The starting design was a 63-residue minibinder with two helices set against a PPC domain-containing protein from Bacillales.

Target sequence: MEKNNRIWSTEGTSKRMIAVRVLPGSDAVQGLIDACQKHGIKAGGIASMIGSFQNAQFMCIEPDPTSKTGASFTGKMDVEGPVELLSGQGLICDQDGDIFIHLHAVMVDKNQKVFGGHIERGYCTVLNTLEVIIVEGEDMILSRENDSETGFIQTVPKSTI

Starting binder sequence: MKTPEQRERKRQFYAAMDAAQAKLDRLLAEVEAAGGPDTEEEMARILREDGEEKRRIQKKYPQ

Predicted structure:
Amino acid sequence: MEKNNRIWSTEGTSKRMIAVRVLPGSDAVQGLIDACQKHGIKAGGIASMIGSFQNAQFMCIEPDPTSKTGASFTGKMDVEGPVELLSGQGLICDQDGDIFIHLHAVMVDKNQKVFGGHIERGYCTVLNTLEVIIVEGEDMILSRENDSETGFIQTVPKSTI
Amino acid sequence: MKTPEQRERKRQFYAAMDAAQAKLDRLLAEVEAAGGPDTEEEMARILREDGEEKRRIQKKYPQ
Repeated sequence: MEKNNRIWSTEGTSKRMIAVRVLPGSDAVQGLIDACQKHGIKAGGIASMIGSFQNAQFMCIEPDPTSKTGASFTGKMDVEGPVELLSGQGLICDQDGDIFIHLHAVMVDKNQKVFGGHIERGYCTVLNTLEVIIVEGEDMILSRENDSETGFIQTVPKSTI
Repeated sequence: MKTPEQRERKRQFYAAMDAAQAKLDRLLAEVEAAGGPDTEEEMARILREDGEEKRRIQKKYPQ
């Protein structure tokens, strides 16, 4: 068996930077999707993301001997708010022609307990503000695809040129 | 691995959250069409009630 490249990558360029504020009462992930749709951003990364949420839901990874990699996502975890969003990290991806925000977050509650994980739509509602810088990538797409090695959907970087 | 019951509860969660958001969007559109809220307390109430509804949905589908 030929030893193949274990790094999948594509080169693109940074195009635009957009600054976004998601207002109180909006869902964090839906707000990011809406901002990307408004500006026509189809690929990119979150350069900065801070704010506060009313409450927080998230998923983590745990041991799972039935999965191909020995791990899988937990069920939803839930923390009563308010919480500070200390850091959000994410990628602007494409899943079946739709924008998918692959988002992880680190948060803290009033007791200084730090927690976080994978964030989806409906998990985190903005309390005071969510403030984000997104950098658009040109000539690339981050494609969400079934990955046979892991048995999960994973991001595949691809050139658009 | 997810069971059929877990997949159904996840679908129900998203449907409920989408419905709550649609209700908020309609209320905010009505406020905008009226030229803004009558009072700051009116906007605060709308957002508070929406937050309470979404929190109830989050608790109903804990996993």

All structures and outcomes here were computed, so each change in binding is a prediction and not a measurement.

On the binder's first helix, F13 and M17 rested against the target's loop at G122, with F13 also reaching Y123. Binder K10 and D18 formed salt bridges with target E120 and R121, respectively, and Y14 hydrogen-bonded to E120 while lying against R121. On the second helix, K54 bonded to the backbone of target G25, R55 paired with target D78 and E80 beside N55, and K59 also paired with E80. Binder Q58 engaged target Q57 and the backbone of G122 and Y123, while the backbone of binder Y61 bonded to target K76. This design was the current lead at the outset.

Trial 1 combined L28M, R48K, E49D and G51E on the second helix and the first, and scored below the current lead. Only G51 had touched the target, lightly, at Q54. The variant could not be placed with confidence. A charged side chain in place of glycine may have crowded that spot, but the replacements were not tested separately.

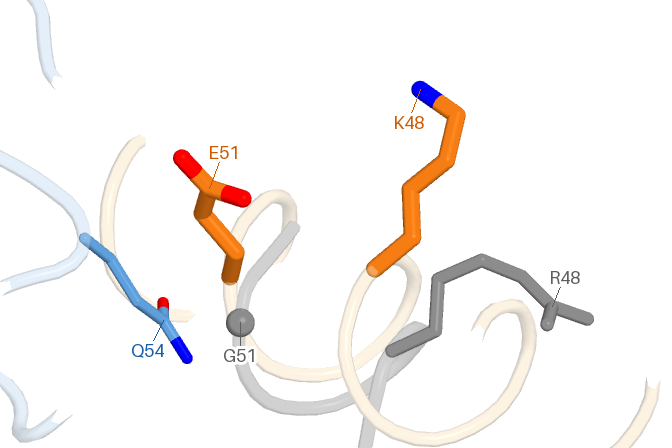
Binder G51E and R48K with target Q54, showing old side chains in gray, new ones in orange and target residues in blue. The close-ups each come from a single predicted structure, whose polar contacts are dashed; the text counts only contacts that most of the models share.

In trial 2, R55P was predicted to impair binding. The arginine had lain against target N55 and paired with the acidic D78 and E80. Proline offers no charge and tends to disrupt a helix, and the variant had no reliable binding position.

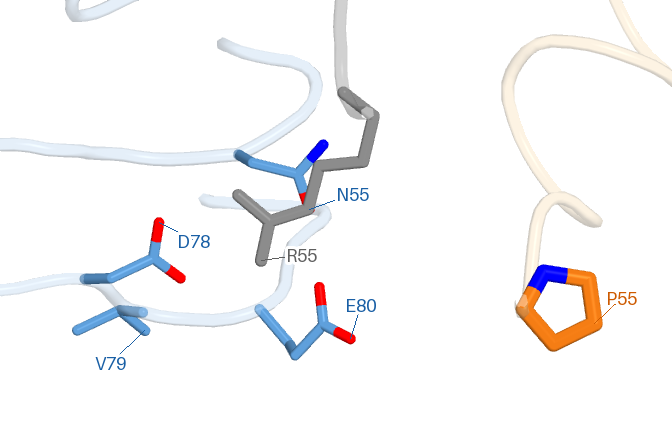
R55P laid onto the earlier design's pose, with target N55, D78, V79 and E80.

Trial 3, with K54R and K59R, gave a design less likely to bind, by the model. Both replacements kept a positive charge, yet the placement became uncertain. The bulkier arginine tip may have fitted poorly at the backbone of target G25 or at E80, where the lysines had bonded.

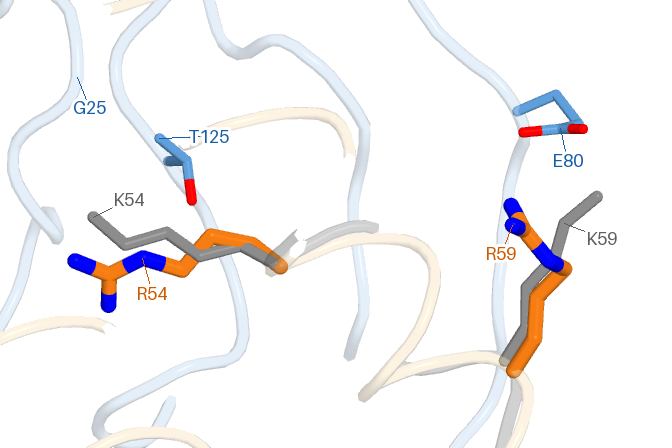
K54R and K59R laid onto the earlier design's pose, with target G25, E80 and T125.

Trial 4 introduced Y14F, A19E, E42V and Q58R, which together were expected to hurt. Phenylalanine lacks the hydroxyl that tyrosine could offer target E120, and arginine cannot reproduce the amide with which Q58 met the backbone of target G122 and Y123. Binder A19 and E42 had no lasting target contacts. No dependable complex emerged, and the cause could not be pinned on one replacement.

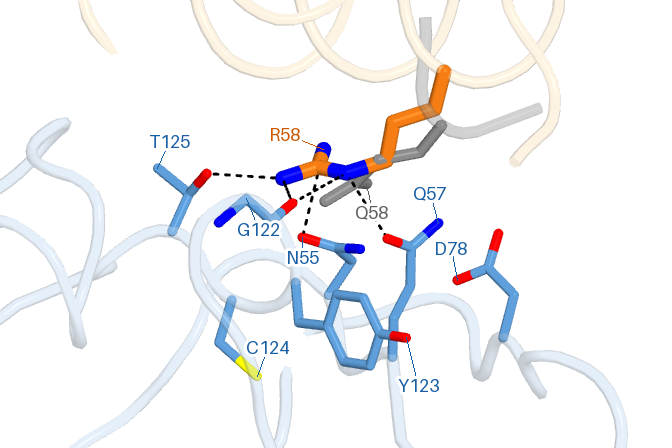
Q58R with target N55, Q57, D78 and G122 through T125.

In trial 5, M17L with Q63K left predicted binding about the same. On the first helix, leucine kept methionine's contact with target G122 and added R121, whose backbone gained a hydrogen bond from binder Y14. At the binder's tail, lysine rested on target G75, which glutamine had only brushed. The added contacts brought no clear benefit, and the pair was not kept.

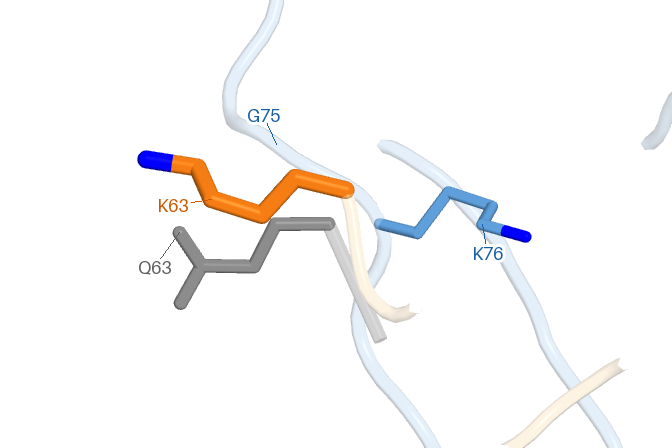
Q63K with target G75 and K76.

Trial 6 paired R55S with Y61Q and scored below the current lead, without a convincing docked arrangement. Serine is too short and uncharged to replace the salt bridges to target D78 and E80. Binder Y61 had bonded to target K76 through its backbone, which glutamine could in principle also do, so position 55 was the likelier cause.

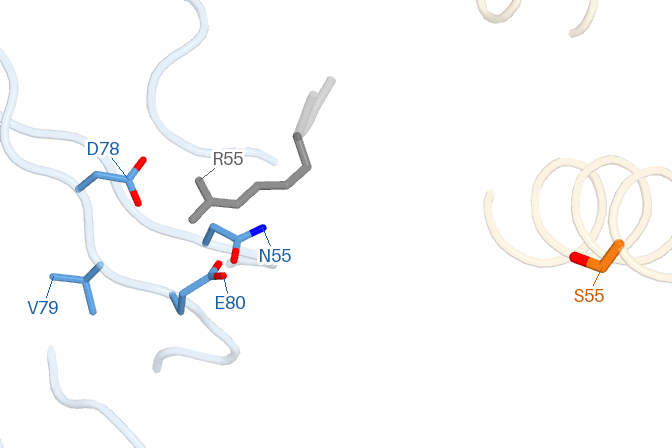
R55S laid onto the earlier design's pose, with target N55, D78, V79 and E80.

K54P, in trial 7, was expected to hurt. It removed the amino group that had bonded to the backbone of target G25 and put a proline inside the second helix. Either effect could explain why the model no longer settled on a placement.

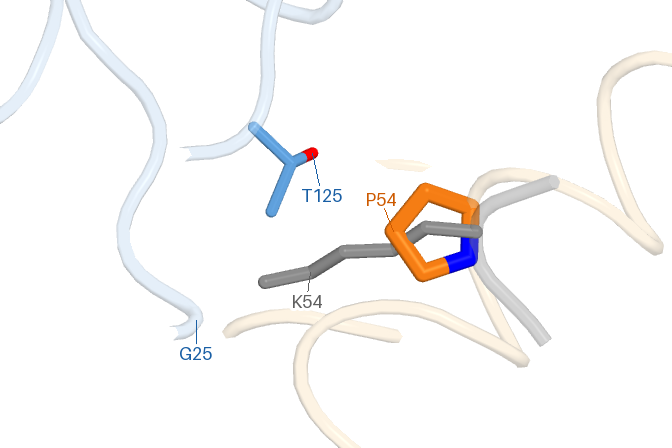
K54P laid onto the earlier design's pose, with target G25 and T125.

Trial 8 tested R55L, which was predicted to impair binding. Leucine suits a helix but cannot pair with target D78 and E80, and the complex was again uncertain. Together with the proline and serine results, this suggested that position 55 needed arginine's reach and charge as well as an intact helix.

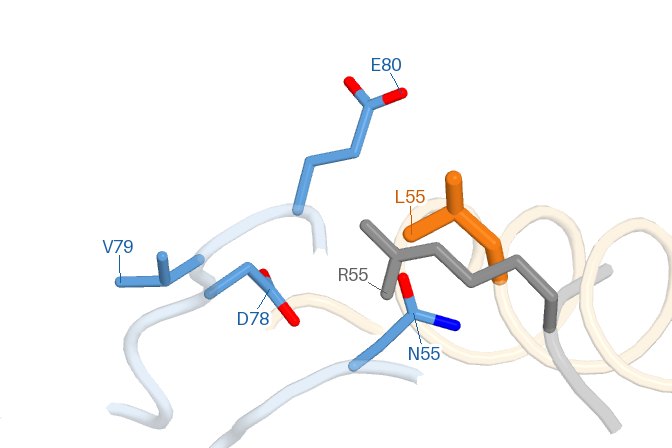
R55L with target N55, D78, V79 and E80.

Trial 9 made the replacement D50S, which scored far above the current lead and took its place. On the second helix, aspartate had only grazed target G25, and serine made no persistent contact. The gains appeared on the first helix, where binder Q21 now lay against target S26 and hydrogen-bonded to it and to the backbone of D27. Removing a negative charge near this loop may have let the binder settle closer.

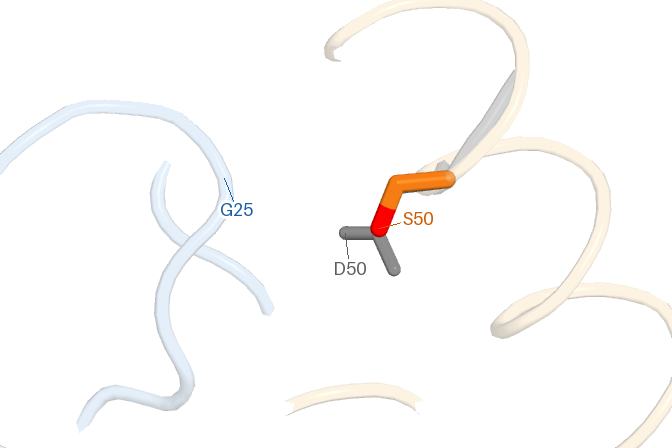
D50S with target G25.

In trial 10, Q21E made no appreciable difference to predicted binding and was not retained. Glutamate kept the bond to the backbone of target D27 and lay against S26 and D27, but lost the hydrogen bond to S26. The position appeared to accept either an amide or an acid of this length.

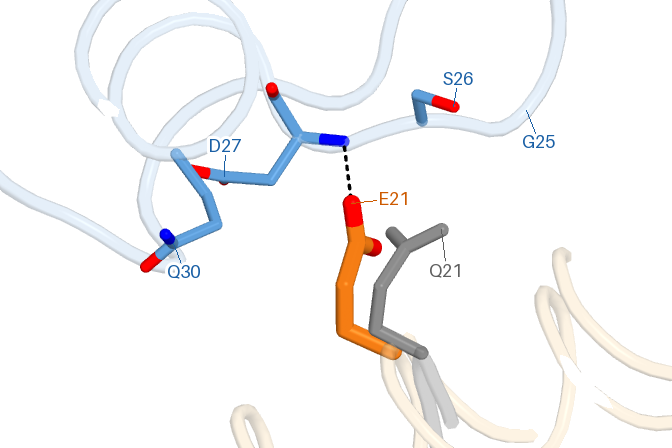
Q21E with target G25, S26, D27 and Q30.

Trial 11 brought together F13Y, D18T, R55K and Q63G, and the design was much less likely to bind, by the model. It added a hydroxyl to the ring lying on target G122 and Y123, removed the acid paired with target R121, and shortened the basic side chain serving D78 and E80. Binder Q63 had been peripheral. With no trustworthy pose, these effects could not be separated.

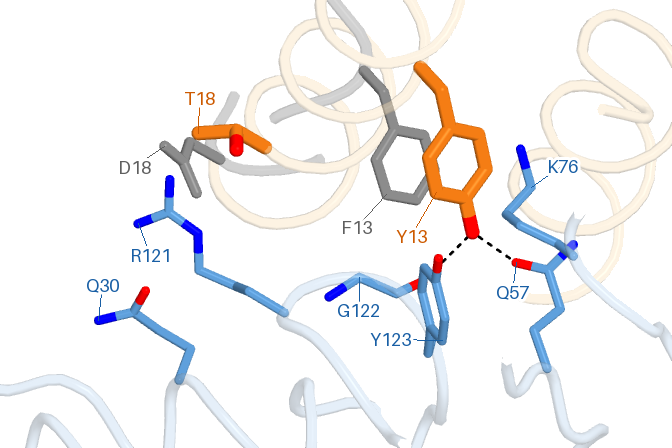
F13Y and D18T with target Q30, Q57, K76, R121, G122 and Y123.

In trial 12, K10R, L47M, Y61H and P62A were predicted to impair binding severely. Binder K10 had paired with target E120 and Y61 had bonded to K76, while L47 skimmed target P24 and G25 and P62 skimmed K76. The variant's placement was unresolved, and the earlier contacts did not explain so large a drop.

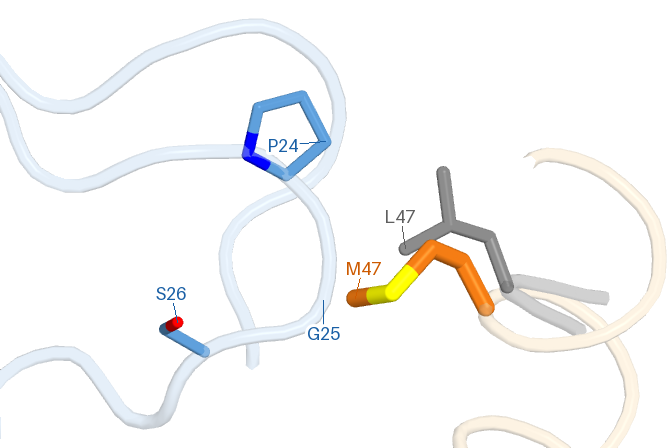
L47M with target P24, G25 and S26.

L24I, tested in trial 13, scored below the current lead. Both side chains rested on target G25 from the first helix, but nearby binder Q21 lost its hydrogen bond to target S26. Isoleucine branches closer to the backbone and may have shifted the fit against this loop. Since Q21E had shed the same bond without a clear cost, that loss was probably not the whole explanation.

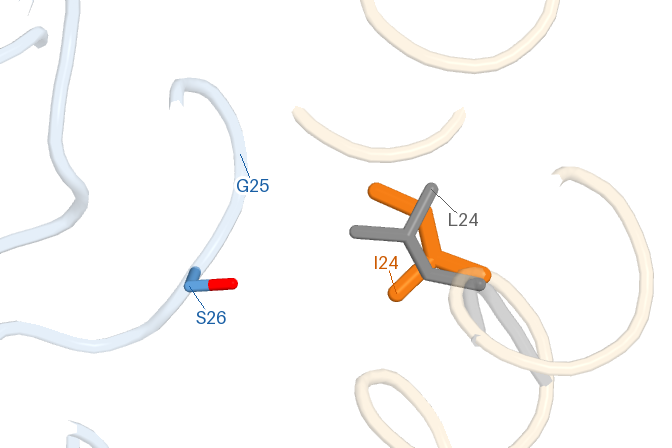
L24I with target G25 and S26.

Trial 14 combined M1N, Q21E, M43E and L47R, which were expected to help and were all carried forward. Where leucine had made only glancing contact, binder R47 lay along target L23 and P24 and bonded to the P24 backbone. Binder E21 kept the bond to the backbone of target D27 and rested on D27 and Q30 instead of S26. Positions 1 and 43 stayed clear of the target. Binder K10 lost its salt bridge to E120, L24 its contact with G25, and Q58 its backbone bond to Q57. Since Q21E alone had been neutral, R47 was a plausible source of the gain, though it was not isolated.

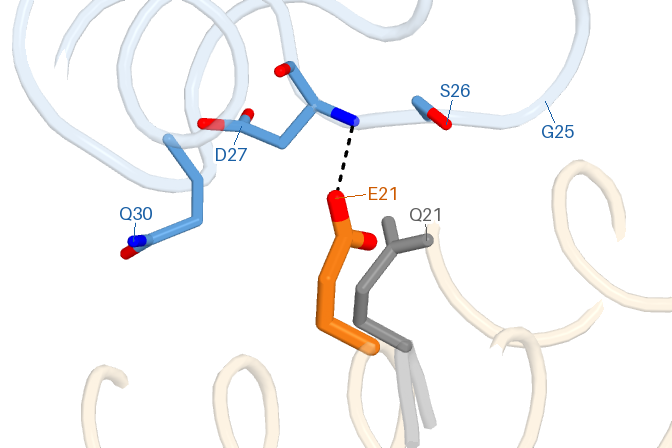
Q21E with target G25, S26, D27 and Q30.

Trial 15, with K10A, F13K, R47P and S50N, scored far below the current lead and gave no credible placement. Binder K10 and S50 had been only marginally in contact. Lysine replaced the aromatic ring on target G122 and Y123 with a flexible, charged chain, while proline removed the arginine at target P24 and may have bent the second helix. Either could have contributed.

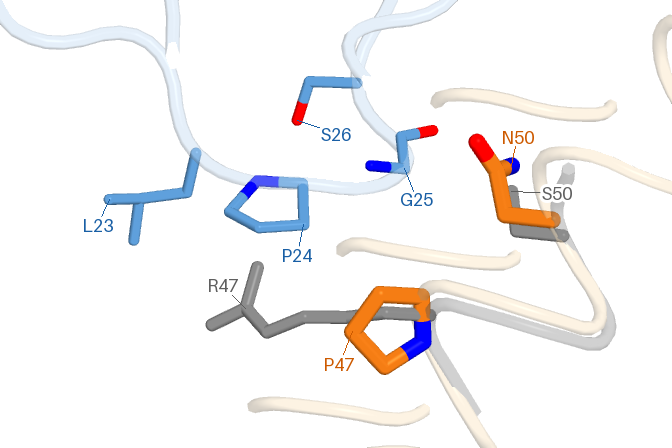
R47P and S50N laid onto the earlier design's pose, with target L23, P24, G25 and S26.

In trial 16, D25N and E40A were predicted to improve binding, and the variant became the current lead. Binder N25 just reached target D34, and position 40 remained out of contact. The backbone of binder G51 gained a bond to target Q54 and binder Q58 gained one to target N55, although K59 lost its salt bridge to E80 and E21 came close to the like-charged D34. Removing two acids may have eased repulsion from the target's acidic residues, but neither replacement was tested alone.

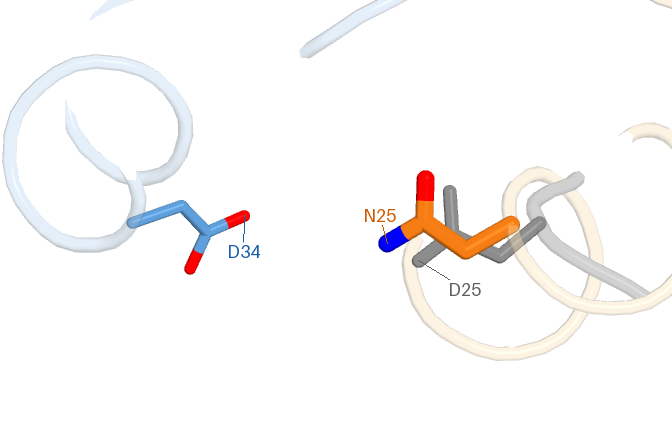
D25N with target D34.

G51N, in trial 17, was expected to hurt considerably. Asparagine lay against target Q54 and hydrogen-bonded to it, replacing glycine's backbone bond. Binder L24 regained target G25 and K59 regained E80, but E21, L24 and R47 lost contact with target Q30, S26 and L23, respectively. The added side chain may have pushed the helices out of position, a reading consistent with the earlier set containing G51E.

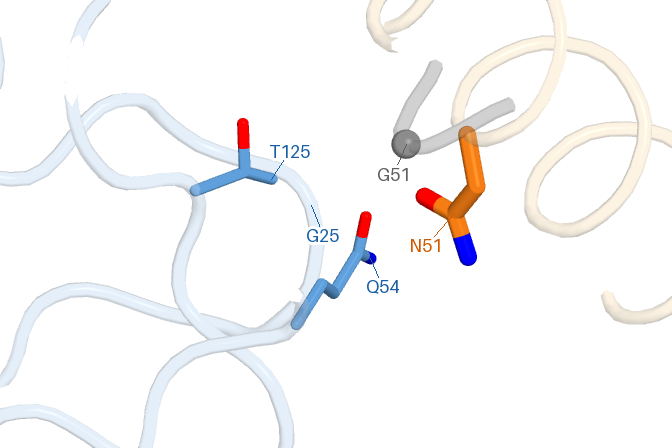
G51N with target G25, Q54 and T125.

Trial 18 paired Y14F with D18Y and was predicted to impair binding greatly. The replacements removed the hydroxyl available to target E120 and the charge that paired with target R121. No confident complex remained, which suggested that these polar contacts mattered, without showing which mattered more.

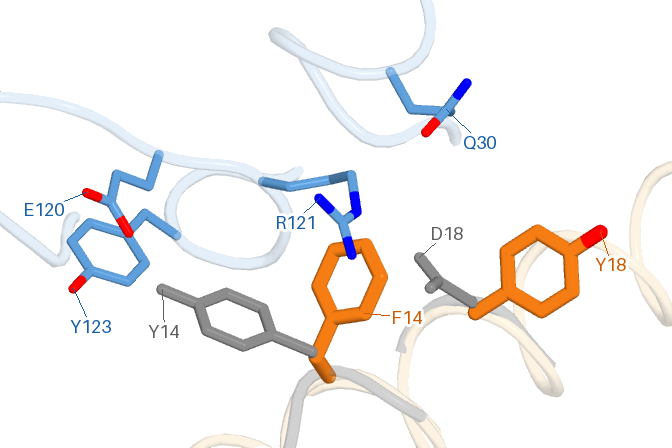
Y14F and D18Y laid onto the earlier design's pose, with target Q30, E120, R121 and Y123.

The best design was that of trial 16, which scored far above the start and had a confidently predicted interface. It carried M1N, Q21E, D25N, E40A, M43E, L47R and D50S.

Final binder sequence: NKTPEQRERKRQFYAAMDAAEAKLNRLLAEVEAAGGPDTAEEEARIRRESGEEKRRIQKKYPQ

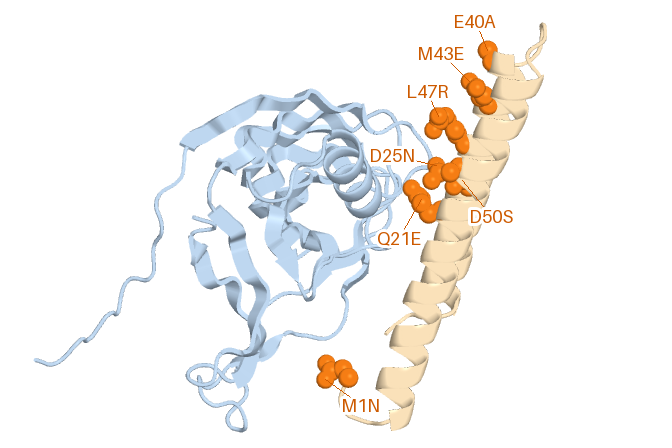
The whole final complex, with the target in pale blue, the binder in pale orange and side chains that differ from the start as orange spheres.

Against the target's E120 to Y123 loop, the predictions favored keeping the binder's aromatic F13, hydrogen-bonding Y14 and acidic D18, although these were only changed in combinations. Position 17 appeared to accept methionine or leucine. Along the target's L23 to D27 loop, they favored glutamine or glutamate at binder position 21, leucine over isoleucine at 24, and lysine at 54. The best design also had a long, basic R47 reaching the target's P24 backbone and a small, neutral S50 that by then bonded to the G25 backbone.

Elsewhere on the second helix, the predictions favored glycine at 51 beside target Q54 and arginine at 55 facing target D78 and E80. Binder Q58 supplied an amide between target N55 and the G122 and Y123 backbone, and Y61 held target K76 through its own backbone. The salt bridges of binder K10 and K59 appeared dispensable. The changes to avoid, by the model, were proline within the second helix, added bulk at 51, loss of R55, an acid at 50, and joint removal of the polar groups at 14 and 18.